The target is a MarR-type helix-turn-helix protein from Sphingomonas. The site in question combines helical surface with an adjoining loop, mixing hydrophobic side chains with charged ones, many of them acidic. The binder is a nanobody, which engages the site through its three variable loops, CDR1 to CDR3.

Target sequence: MTDEKRQAQDDRDRVIGVRNLIIEVFAANGNLIETGNRLTQPLGITSALWQVLGALGFAEEPLSVPQIARRMGLTRQSVQRNVDLLVERGLVTREPNPRHRRSALMSLTADGRKTLERVDNRHHPLSARIAAAIGDERVADALHVLRQLNAILEETSASADE

Starting nanobody: QVQLVETGGGLVQAGGSLRLSCAASGSTYILNTMGWFRQAPGKEREFVATINLESGRTYYADSVKGRFTISRDNGKNMVYLQMHSLKPEDTAIYYCAAARYNARGREEWYSYWGQGTQVTVSS

This is the structural model for those sequences.
Amino acid sequence: MTDEKRQAQDDRDRVIGVRNLIIEVFAANGNLIETGNRLTQPLGITSALWQVLGALGFAEEPLSVPQIARRMGLTRQSVQRNVDLLVERGLVTREPNPRHRRSALMSLTADGRKTLERVDNRHHPLSARIAAAIGDERVADALHVLRQLNAILEETSASADE
Amino acid sequence: QVQLVETGGGLVQAGGSLRLSCAASGSTYILNTMGWFRQAPGKEREFVATINLESGRTYYADSVKGRFTISRDNGKNMVYLQMHSLKPEDTAIYYCAAARYNARGREEWYSYWGQGTQVTVSS
């Protein structure tokens, strides 16, 4: 096998490896959503509502619906429905958006923060089992890899929009 | 299951400098925000400074802006409060605090607290 054919095979193997990673991320996402729904059902919180609560809990500032959607990889329509439900339940509040008058900013109420903590706590025993099985170092490495993947994808989307 | 331990408190003359350290141990990967609060005798605990551990963004109380700097060493799970131009009014017990979410200066969002370290600024 020539050096050029060797390099072409190595490049193909690298692309297939990335593709397999992406497929596994999609499978993990589905499993996490189903598991989350089951764990939080007694609190009346779906995984979809949990994602919105989490986005607001980790955000540096209040977020608009489009910002929540981009952060979580969700459609604006889905996020709007979930925000409306959370506002009705007193877990999220709307504020005027000084930068964009047509878009309200969302933030957690005190009850919303408490609810987010309660739903996170229901996942805690599973998180502990995962940490024990995989190990803290590998969990940290995986988080780093996924953050790098998201950064590359967000940069590509921003460039395409220009 | 996060433990916070403050060090670096002590007695210092007005105009002096002091550096507080906070070491976090346990399940520290769940933490998003760490910061400092202080409580002077007979007063309510008040916000001093916080840092978002993911972004590095910092927030300060107006009373300490320009004099205090919060920073983090992510590799060692350490947060520091560098204090300059200290005044007698800065005398207080300083508490390290940590939150799972982006708490900024909202004290009620912090679930983990250290025991506190005394800072005394003499005239």
């Amino acid at each position: 096998m020539t050096d050029e054919k060797r390099q072409a095979q190595d490049d193909r193997d690298r692309v297939i490896g990335v593709r397999n990673l992406i497929i596994e991320v999609f499978a993990a996402n589905g499993n996490l959503i189903e598991t989350g729904n089951r764990l939080t059902q007694p609190l009346g919180i779906t995984s979809a509502l949990w994602q919105v609560l989490g986005a607001l809990g980790f955000a540096e500032e209040p977020l608009s619906v489009p910002q929540i959607a981009r952060r979580m990889g969700l459609t604006r329509q889905s996020v709007q429905r979930n925000v409306d439900l959370l506002v009705e339940r007193g877990l999220v509040t709307r504020e005027p958006n000084p930068r964009h008058r047509r878009s309200a900013l969302m933030s957690l109420t005190a009850d919303g923060r408490k609810t987010l903590e309660r739903v996170d706590n229901r996942h805690h025993p599973l998180s502990a089992r995962i940490a024990a099985a995989i190990g803290d170092e590998r969990v940290a490495d995986a988080l780093h890899v996924l953050r790098q993947l998201n950064a590359i994808l967000e940069e590509t989307s921003a460039s395409a929009d220009e | 299951q996060v433990q916070l331990v403050e060090t670096g408190g002590g007695l210092v003359q007005a105009g002096g400098s002091l550096r507080l350290s906070c070491a976090a141990s346990g399940s520290t990967y769940i933490l998003n925000t760490m910061g400092w609060f202080r409580q002077a005798p007979g007063k309510e605990r008040e916000f001093v400074a916080t840092i978002n551990l993911e972004s590095g963004r910092t927030y300060y109380a107006d009373s300490v802006k320009g004099r205090f700097t919060i920073s983090r060493d992510n590799g060692k799970n350490m947060v520091y409060l560098q204090m300059h131009s200290l005044k007698p009014e800065d005398t207080a017990i300083y508490y390290c605090a940590a939150a799972r979410y982006n708490a900024r200066g909202r004290e009620e969002w912090y679930s983990y607290w250290g025991q506190g370290t005394q800072v005394t600024v003499s005239s």

All structures and changes in binding described here are predictions, not measurements. Residues are numbered sequentially along each chain, not by an antibody scheme. Each round makes substitutions in the reference, the best design so far, and is compared with it.

Q: What happens when the starting nanobody takes Tyr101→Ala + Ser111→Ile, both in CDR3?

A: A large predicted loss. Tyr101 lies against the target's Gly57, Phe58, Leu116 and Asp120 and hydrogen-bonds to Asp120, while Ser111 only grazes target Glu117. The variant cannot be placed reliably, plausibly because alanine's methyl group cannot cover the surface that a ring does.

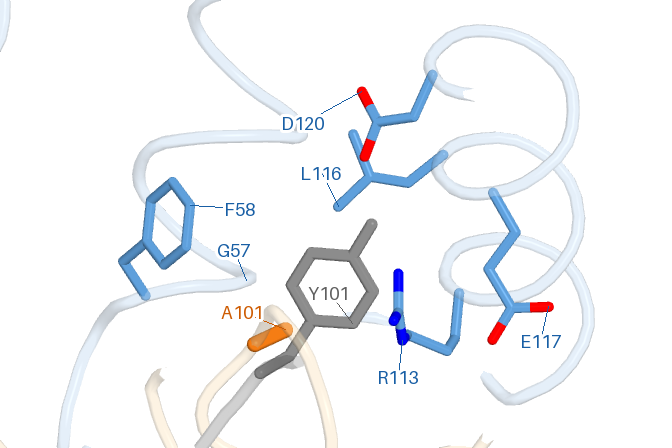
Tyr101→Ala, with the old side chain gray, the new one orange, and target residues including Phe58, Leu116 and Asp120 blue. In every panel, a dashed line is a polar contact in that particular model; the discussion ignores those that don't recur across predictions.

Q: How does Arg100→Phe + Tyr101→Phe fare in the same loop?

A: It is predicted to bind far more weakly. Arg100 forms a salt bridge with target Asp120 and a hydrogen bond to Asn121. Phenylalanines supply neither that charge nor the tyrosine hydroxyl, which may be why no dependable complex emerges.

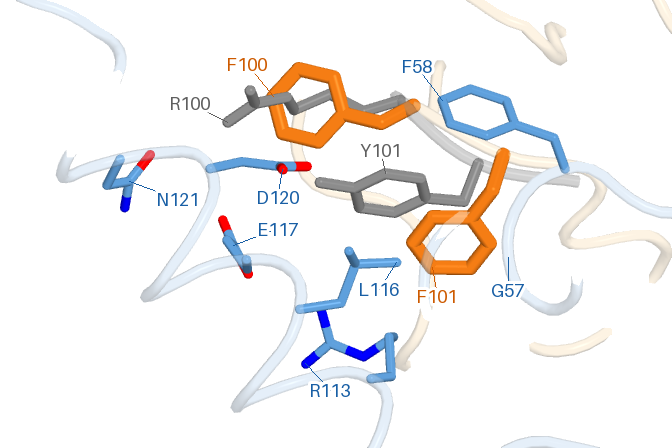
Arg100→Phe + Tyr101→Phe, laid onto the reference pose near target Phe58, Asp120 and Asn121.

Q: What about Arg57→Tyr + Tyr101→Leu, in CDR2 and CDR3?

A: The pair is predicted to be very damaging, and its placement is uncertain. Tyrosine cannot reproduce Arg57's salt bridge with target Glu60, and leucine, though hydrophobic, lacks Tyr101's flat ring and hydroxyl. Either could be responsible.

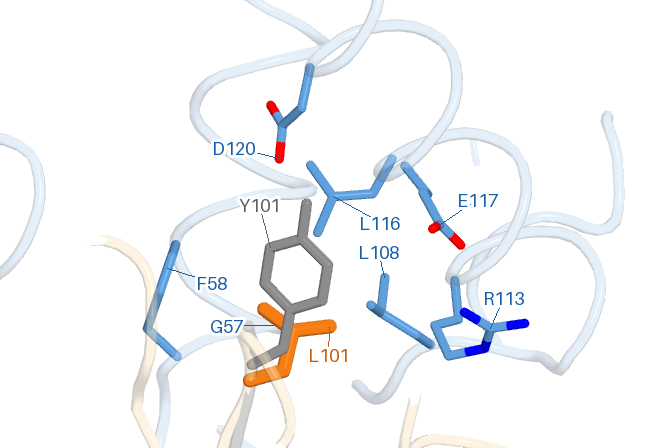
Tyr101→Leu, laid onto the reference pose near target Phe58, Leu116 and Asp120.

Q: What follows from Glu54→Gly + Asn102→His, also in CDR2 and CDR3?

A: A predicted loss. Glycine gives up Glu54's salt bridge with target Arg147. Histidine keeps Asn102's backbone hydrogen bond to target Gly57 and adds one to Arg113, but loses the contact with Phe58 and the bond to Ala59's backbone.

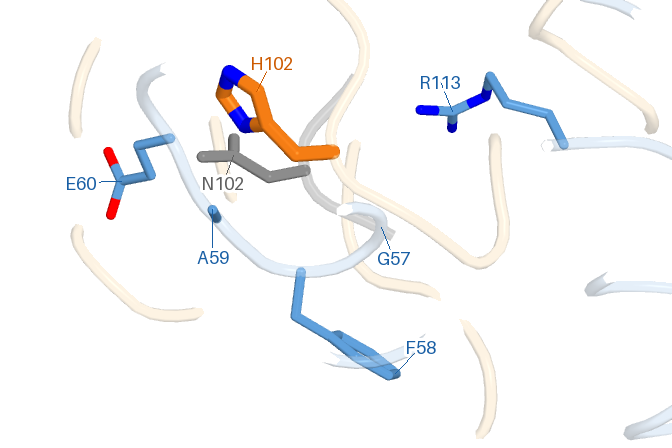
Asn102→His beside target Gly57, Phe58, Ala59, Glu60 and Arg113.

Q: How does Tyr59→Met + Tyr101→Phe compare?

A: It is predicted to be tolerated, with about the same binding, so the reference stays. In CDR2, methionine drops Tyr59's hydrogen bond to target Glu60, which also loses the binder's Arg57 salt bridge but gains bonds from Asn52 and Asn102. Phe101 still covers target Gly57, Phe58 and Leu116, touching Glu117 in place of Asp120. The hydroxyl at 101 appears dispensable here.

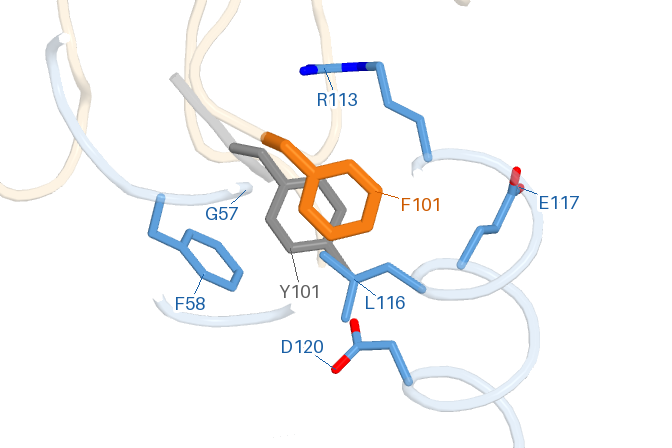
Tyr101→Phe among target Phe58, Leu116, Glu117 and Asp120.

Q: What does Arg104→Leu + Trp109→Ala do in CDR3?

A: It brings a large predicted loss, with no trustworthy bound structure. Arg104 only brushes target Glu60, whereas Trp109 rests against target Arg113. An indole offers arginine a broad, electron-rich face, so its removal is the likelier cause.

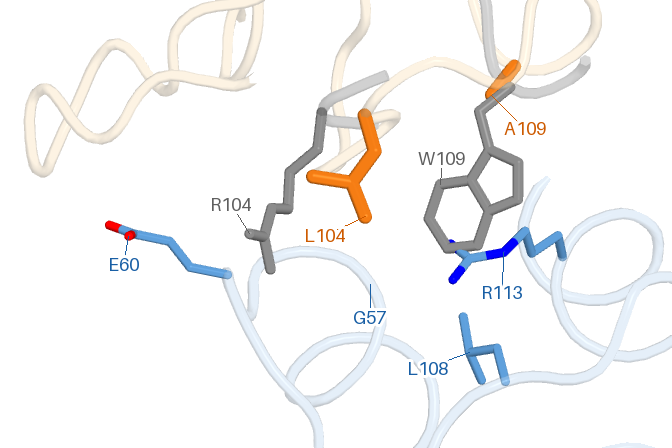
Arg104→Leu + Trp109→Ala near target Glu60 and Arg113.

Q: And Asn52→Met + Ser55→Val + Arg57→Ser, all in CDR2?

A: This variant is predicted to bind more weakly. All three original residues meet target Glu60: Asn52 lightly, Ser55 by a hydrogen bond and Arg57 by a salt bridge. The new contacts are uncertain, but a greasier, less positive loop probably suits a carboxylate poorly.

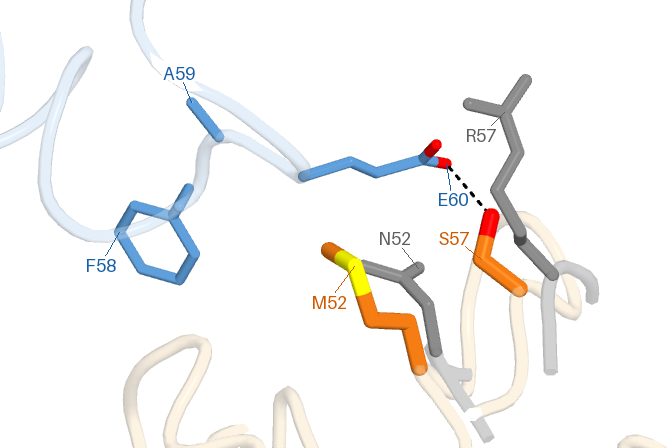
Asn52→Met + Arg57→Ser beside target Phe58, Ala59 and Glu60.

Q: What comes of Tyr101→Asn + Asn102→His + Arg104→Gly?

A: A large predicted loss, without a settled binding mode. Residues 101 and 102 together hold the target around Gly57 and Phe58, and a small polar asparagine probably cannot replace the ring. The other substitutions may contribute.

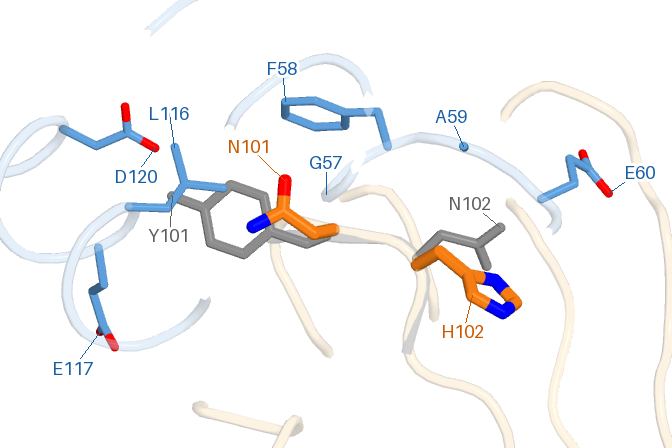
Tyr101→Asn + Asn102→His, laid onto the reference pose near target Gly57, Phe58 and Asp120.

Q: How does Asn32→Tyr + Asn102→Gly fare, in CDR1 and CDR3?

A: It is a predicted gain and becomes the reference. Tyr32 touches target Phe58 as asparagine did, perhaps more fully with its ring. Gly102 sheds the other contacts of Asn102 but keeps the backbone bond to target Gly57, which needs no side chain. Elsewhere, the binder's Asn52 bonds to Glu60 as Arg57 lets go, while Glu54 settles against target Arg147 and Trp109 against Gly57.

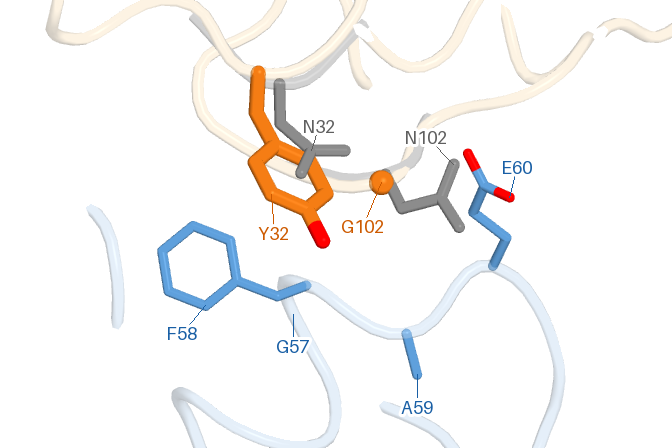
Asn32→Tyr + Asn102→Gly beside target Gly57, Phe58, Ala59 and Glu60.

Q: On this reference, what does Tyr29→Asn + Tyr32→Phe + Tyr101→Arg do?

A: It is predicted to be severely damaging, and no reliable placement results. In CDR1, Tyr29 only skims target Ala131 and Asp136, and position 32 keeps a ring. Suspicion falls on Arg101, which could pair with target Asp120 but would bring charge against Phe58 and Leu116.

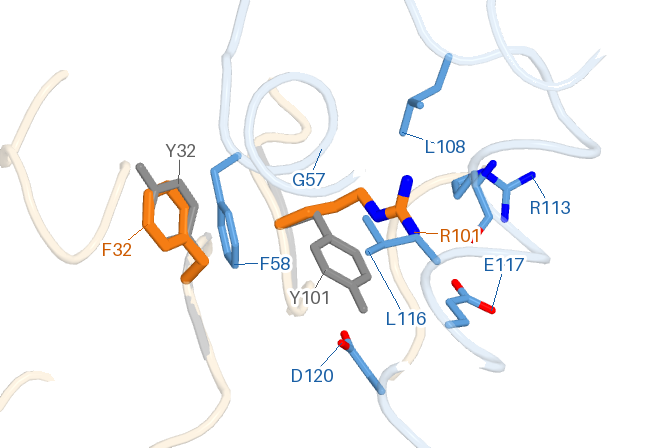
Tyr32→Phe + Tyr101→Arg, laid onto the reference pose near target Phe58, Leu116 and Asp120.

Q: What about Gly102→Gln + Trp109→Thr?

A: Far weaker binding is predicted, with the complex left unresolved. Trp109 spans target Gly57, Leu108 and Arg113 in this reference, probably too wide a reach for threonine. Glutamine may also disturb the backbone bond from 102 to Gly57.

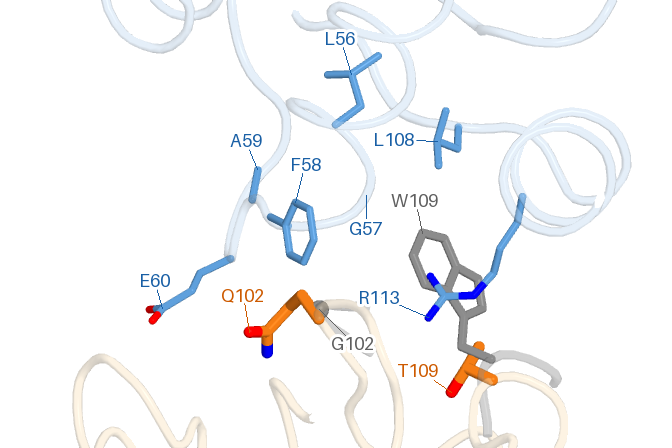
Gly102→Gln + Trp109→Thr near target Gly57, Leu108 and Arg113.

Q: What is the effect of Tyr101→Phe + Glu108→Asp, both in CDR3?

A: The pair is predicted to be advantageous and is carried forward. Phe101 again trades target Asp120 for Glu117, and Asp108 loses Glu108's backbone bond to target Arg113. Those changes do not explain the gain, which may come from new salt bridges linking the binder's Arg57 to Glu60 and Arg104 to Glu61.

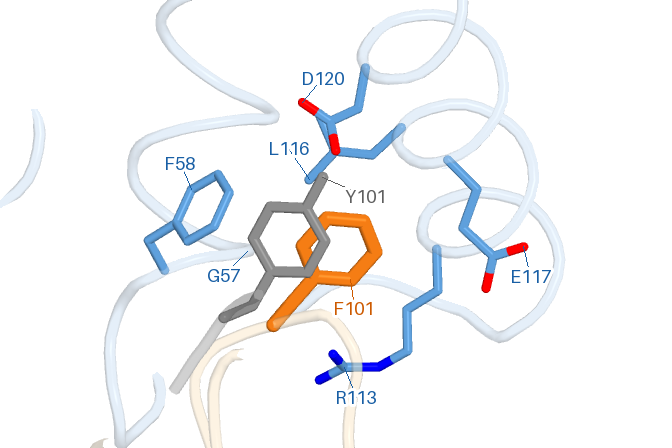
Tyr101→Phe beside target Gly57, Phe58, Glu117 and Asp120.

Q: How does Arg57→Thr + Phe101→Tyr compare?

A: It gives a large predicted loss and no convincing pose. Threonine cannot keep the salt bridge to target Glu60, and earlier references carry Tyr101, which points toward position 57. Yet that bridge has lapsed before without predicted harm, so the contacts do not fully explain the result.

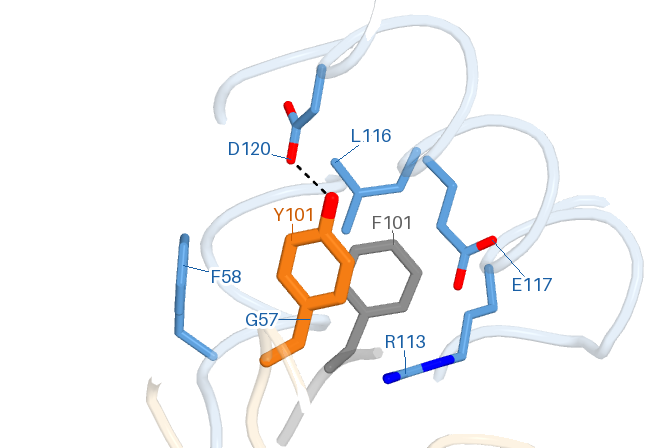
Phe101→Tyr near target Phe58, Leu116 and Asp120.

Q: What happens with Tyr32→Asn + Arg100→Gln + Phe101→Tyr?

A: A predicted loss. Asn32 still meets target Phe58 and Tyr101 regains its bond to Asp120, but neutral Gln100 loses arginine's links to Asp120 and Asn121 and scarcely reaches Glu117. The binder's Tyr29 also leaves target His124.

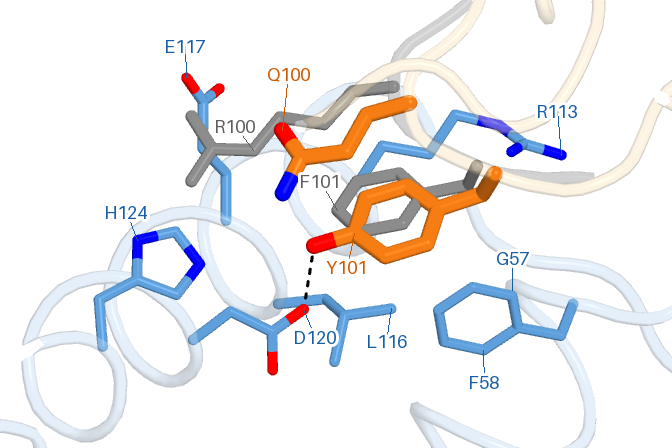
Arg100→Gln + Phe101→Tyr near target Phe58, Glu117, Asp120 and His124.

Q: And Phe101→Tyr + Arg104→Lys + Gly105→Asp, all in CDR3?

A: This design is predicted to bind more tightly and becomes the reference. Tyr101 keeps the ring's contacts and adds hydrogen bonds to target Asp120 and the backbone of Leu116 and Glu117, a plausible source of the gain, although Arg100's bridge to Asp120 disappears. Lys104 preserves the salt bridge with target Glu61, and position 105 makes no lasting contact before or after.

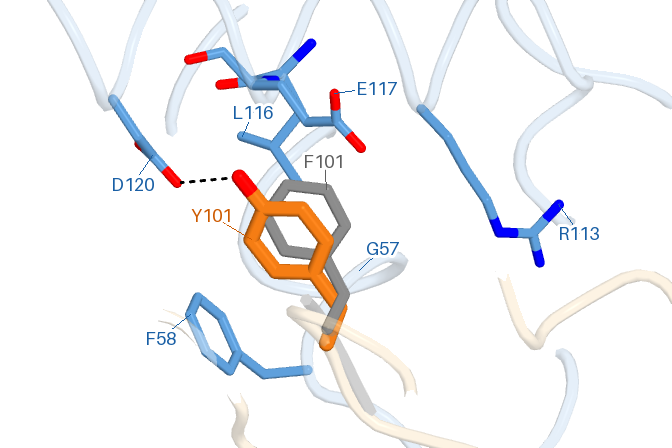
Phe101→Tyr among target Phe58, Leu116, Glu117 and Asp120.

Q: What does Tyr32→Lys + Tyr101→Asn + Gly102→Pro do?

A: It is predicted to be highly damaging, leaving the binder's position unclear. Both of these rings against target Phe58 are removed. Proline also restricts the backbone and lacks an amide hydrogen, which could upset the bond to target Gly57.

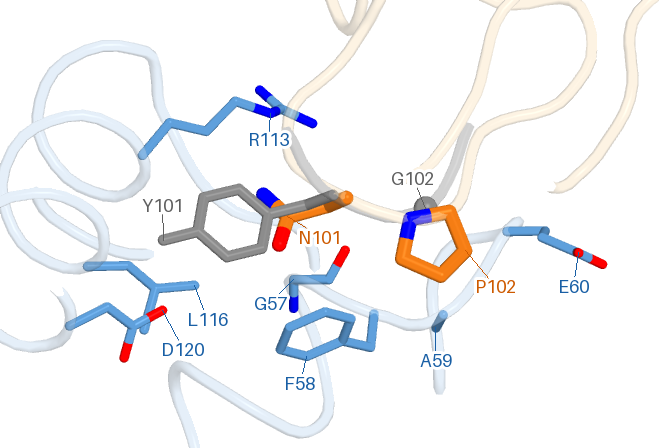
Tyr101→Asn + Gly102→Pro, laid onto the reference pose near target Gly57, Phe58 and Leu116.

Q: How does Tyr32→Asn + Arg100→Ser fare?

A: The predicted loss is large. Asn32 stays on target Phe58, but short Ser100 merely grazes it, giving up arginine's contacts with Glu117 and Asn121. The binder's Arg106 also parts from target Pro62.

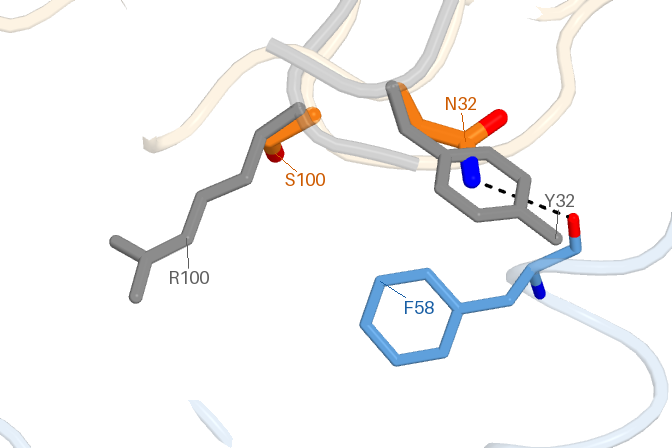
Tyr32→Asn + Arg100→Ser beside target Phe58, with the old binder laid onto the new pose.

Q: What follows from Arg100→Leu + Lys104→Arg?

A: It is predicted to bind far more weakly, and the pose shifts. Leu100 loses target Glu117 and Asn121, Arg104 holds Glu60 without bridging to Glu61, and Tyr101 no longer presses against Glu117 and Asp120. Since earlier references carry Arg104, the nonpolar leucine is the likelier cause.

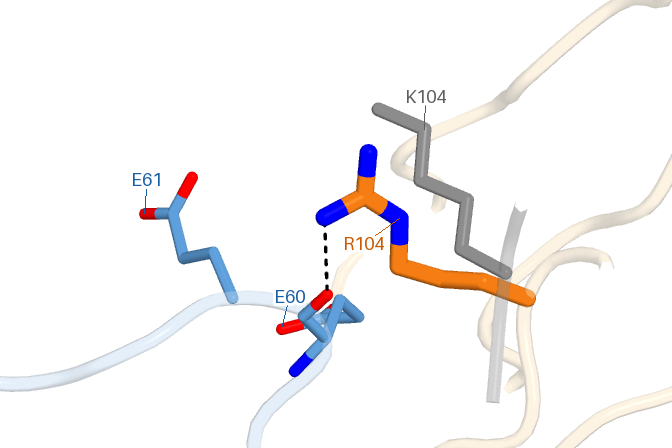
Lys104→Arg beside target Glu60 and Glu61.

The best design carries Asn32→Tyr + Asn102→Gly + Arg104→Lys + Gly105→Asp + Glu108→Asp. It shows a large predicted gain over the start and has a confidently modelled interface.

Final nanobody: QVQLVETGGGLVQAGGSLRLSCAASGSTYILYTMGWFRQAPGKEREFVATINLESGRTYYADSVKGRFTISRDNGKNMVYLQMHSLKPEDTAIYYCAAARYGAKDREDWYSYWGQGTQVTVSS

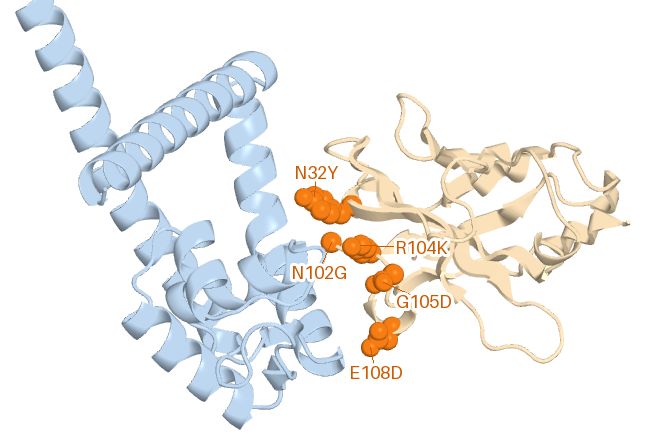
The final complex, with the target pale blue, the binder pale orange and side chains that differ from the start as orange spheres.

Because every round combines substitutions, lessons about single positions are inferences. The predictions favor an interface carried by the binder's CDR3. Position 101 suits tyrosine or phenylalanine, whose ring covers target Gly57, Phe58 and Leu116. Position 100 suits arginine, long and positive beside target Glu117, Asp120 and Asn121. Tryptophan at 109 lies against target Arg113, and glycine at 102 is enough for the backbone bond to Gly57.

Around that core, they favor tyrosine at 32 against target Phe58, a positive side chain at 104 for Glu61, and hydrogen-bond donors in CDR2 for Glu60. They disfavor designs that put a nonaromatic residue at 101, replace Arg100 or Arg57, shrink Trp109, or place histidine, glutamine or proline at 102.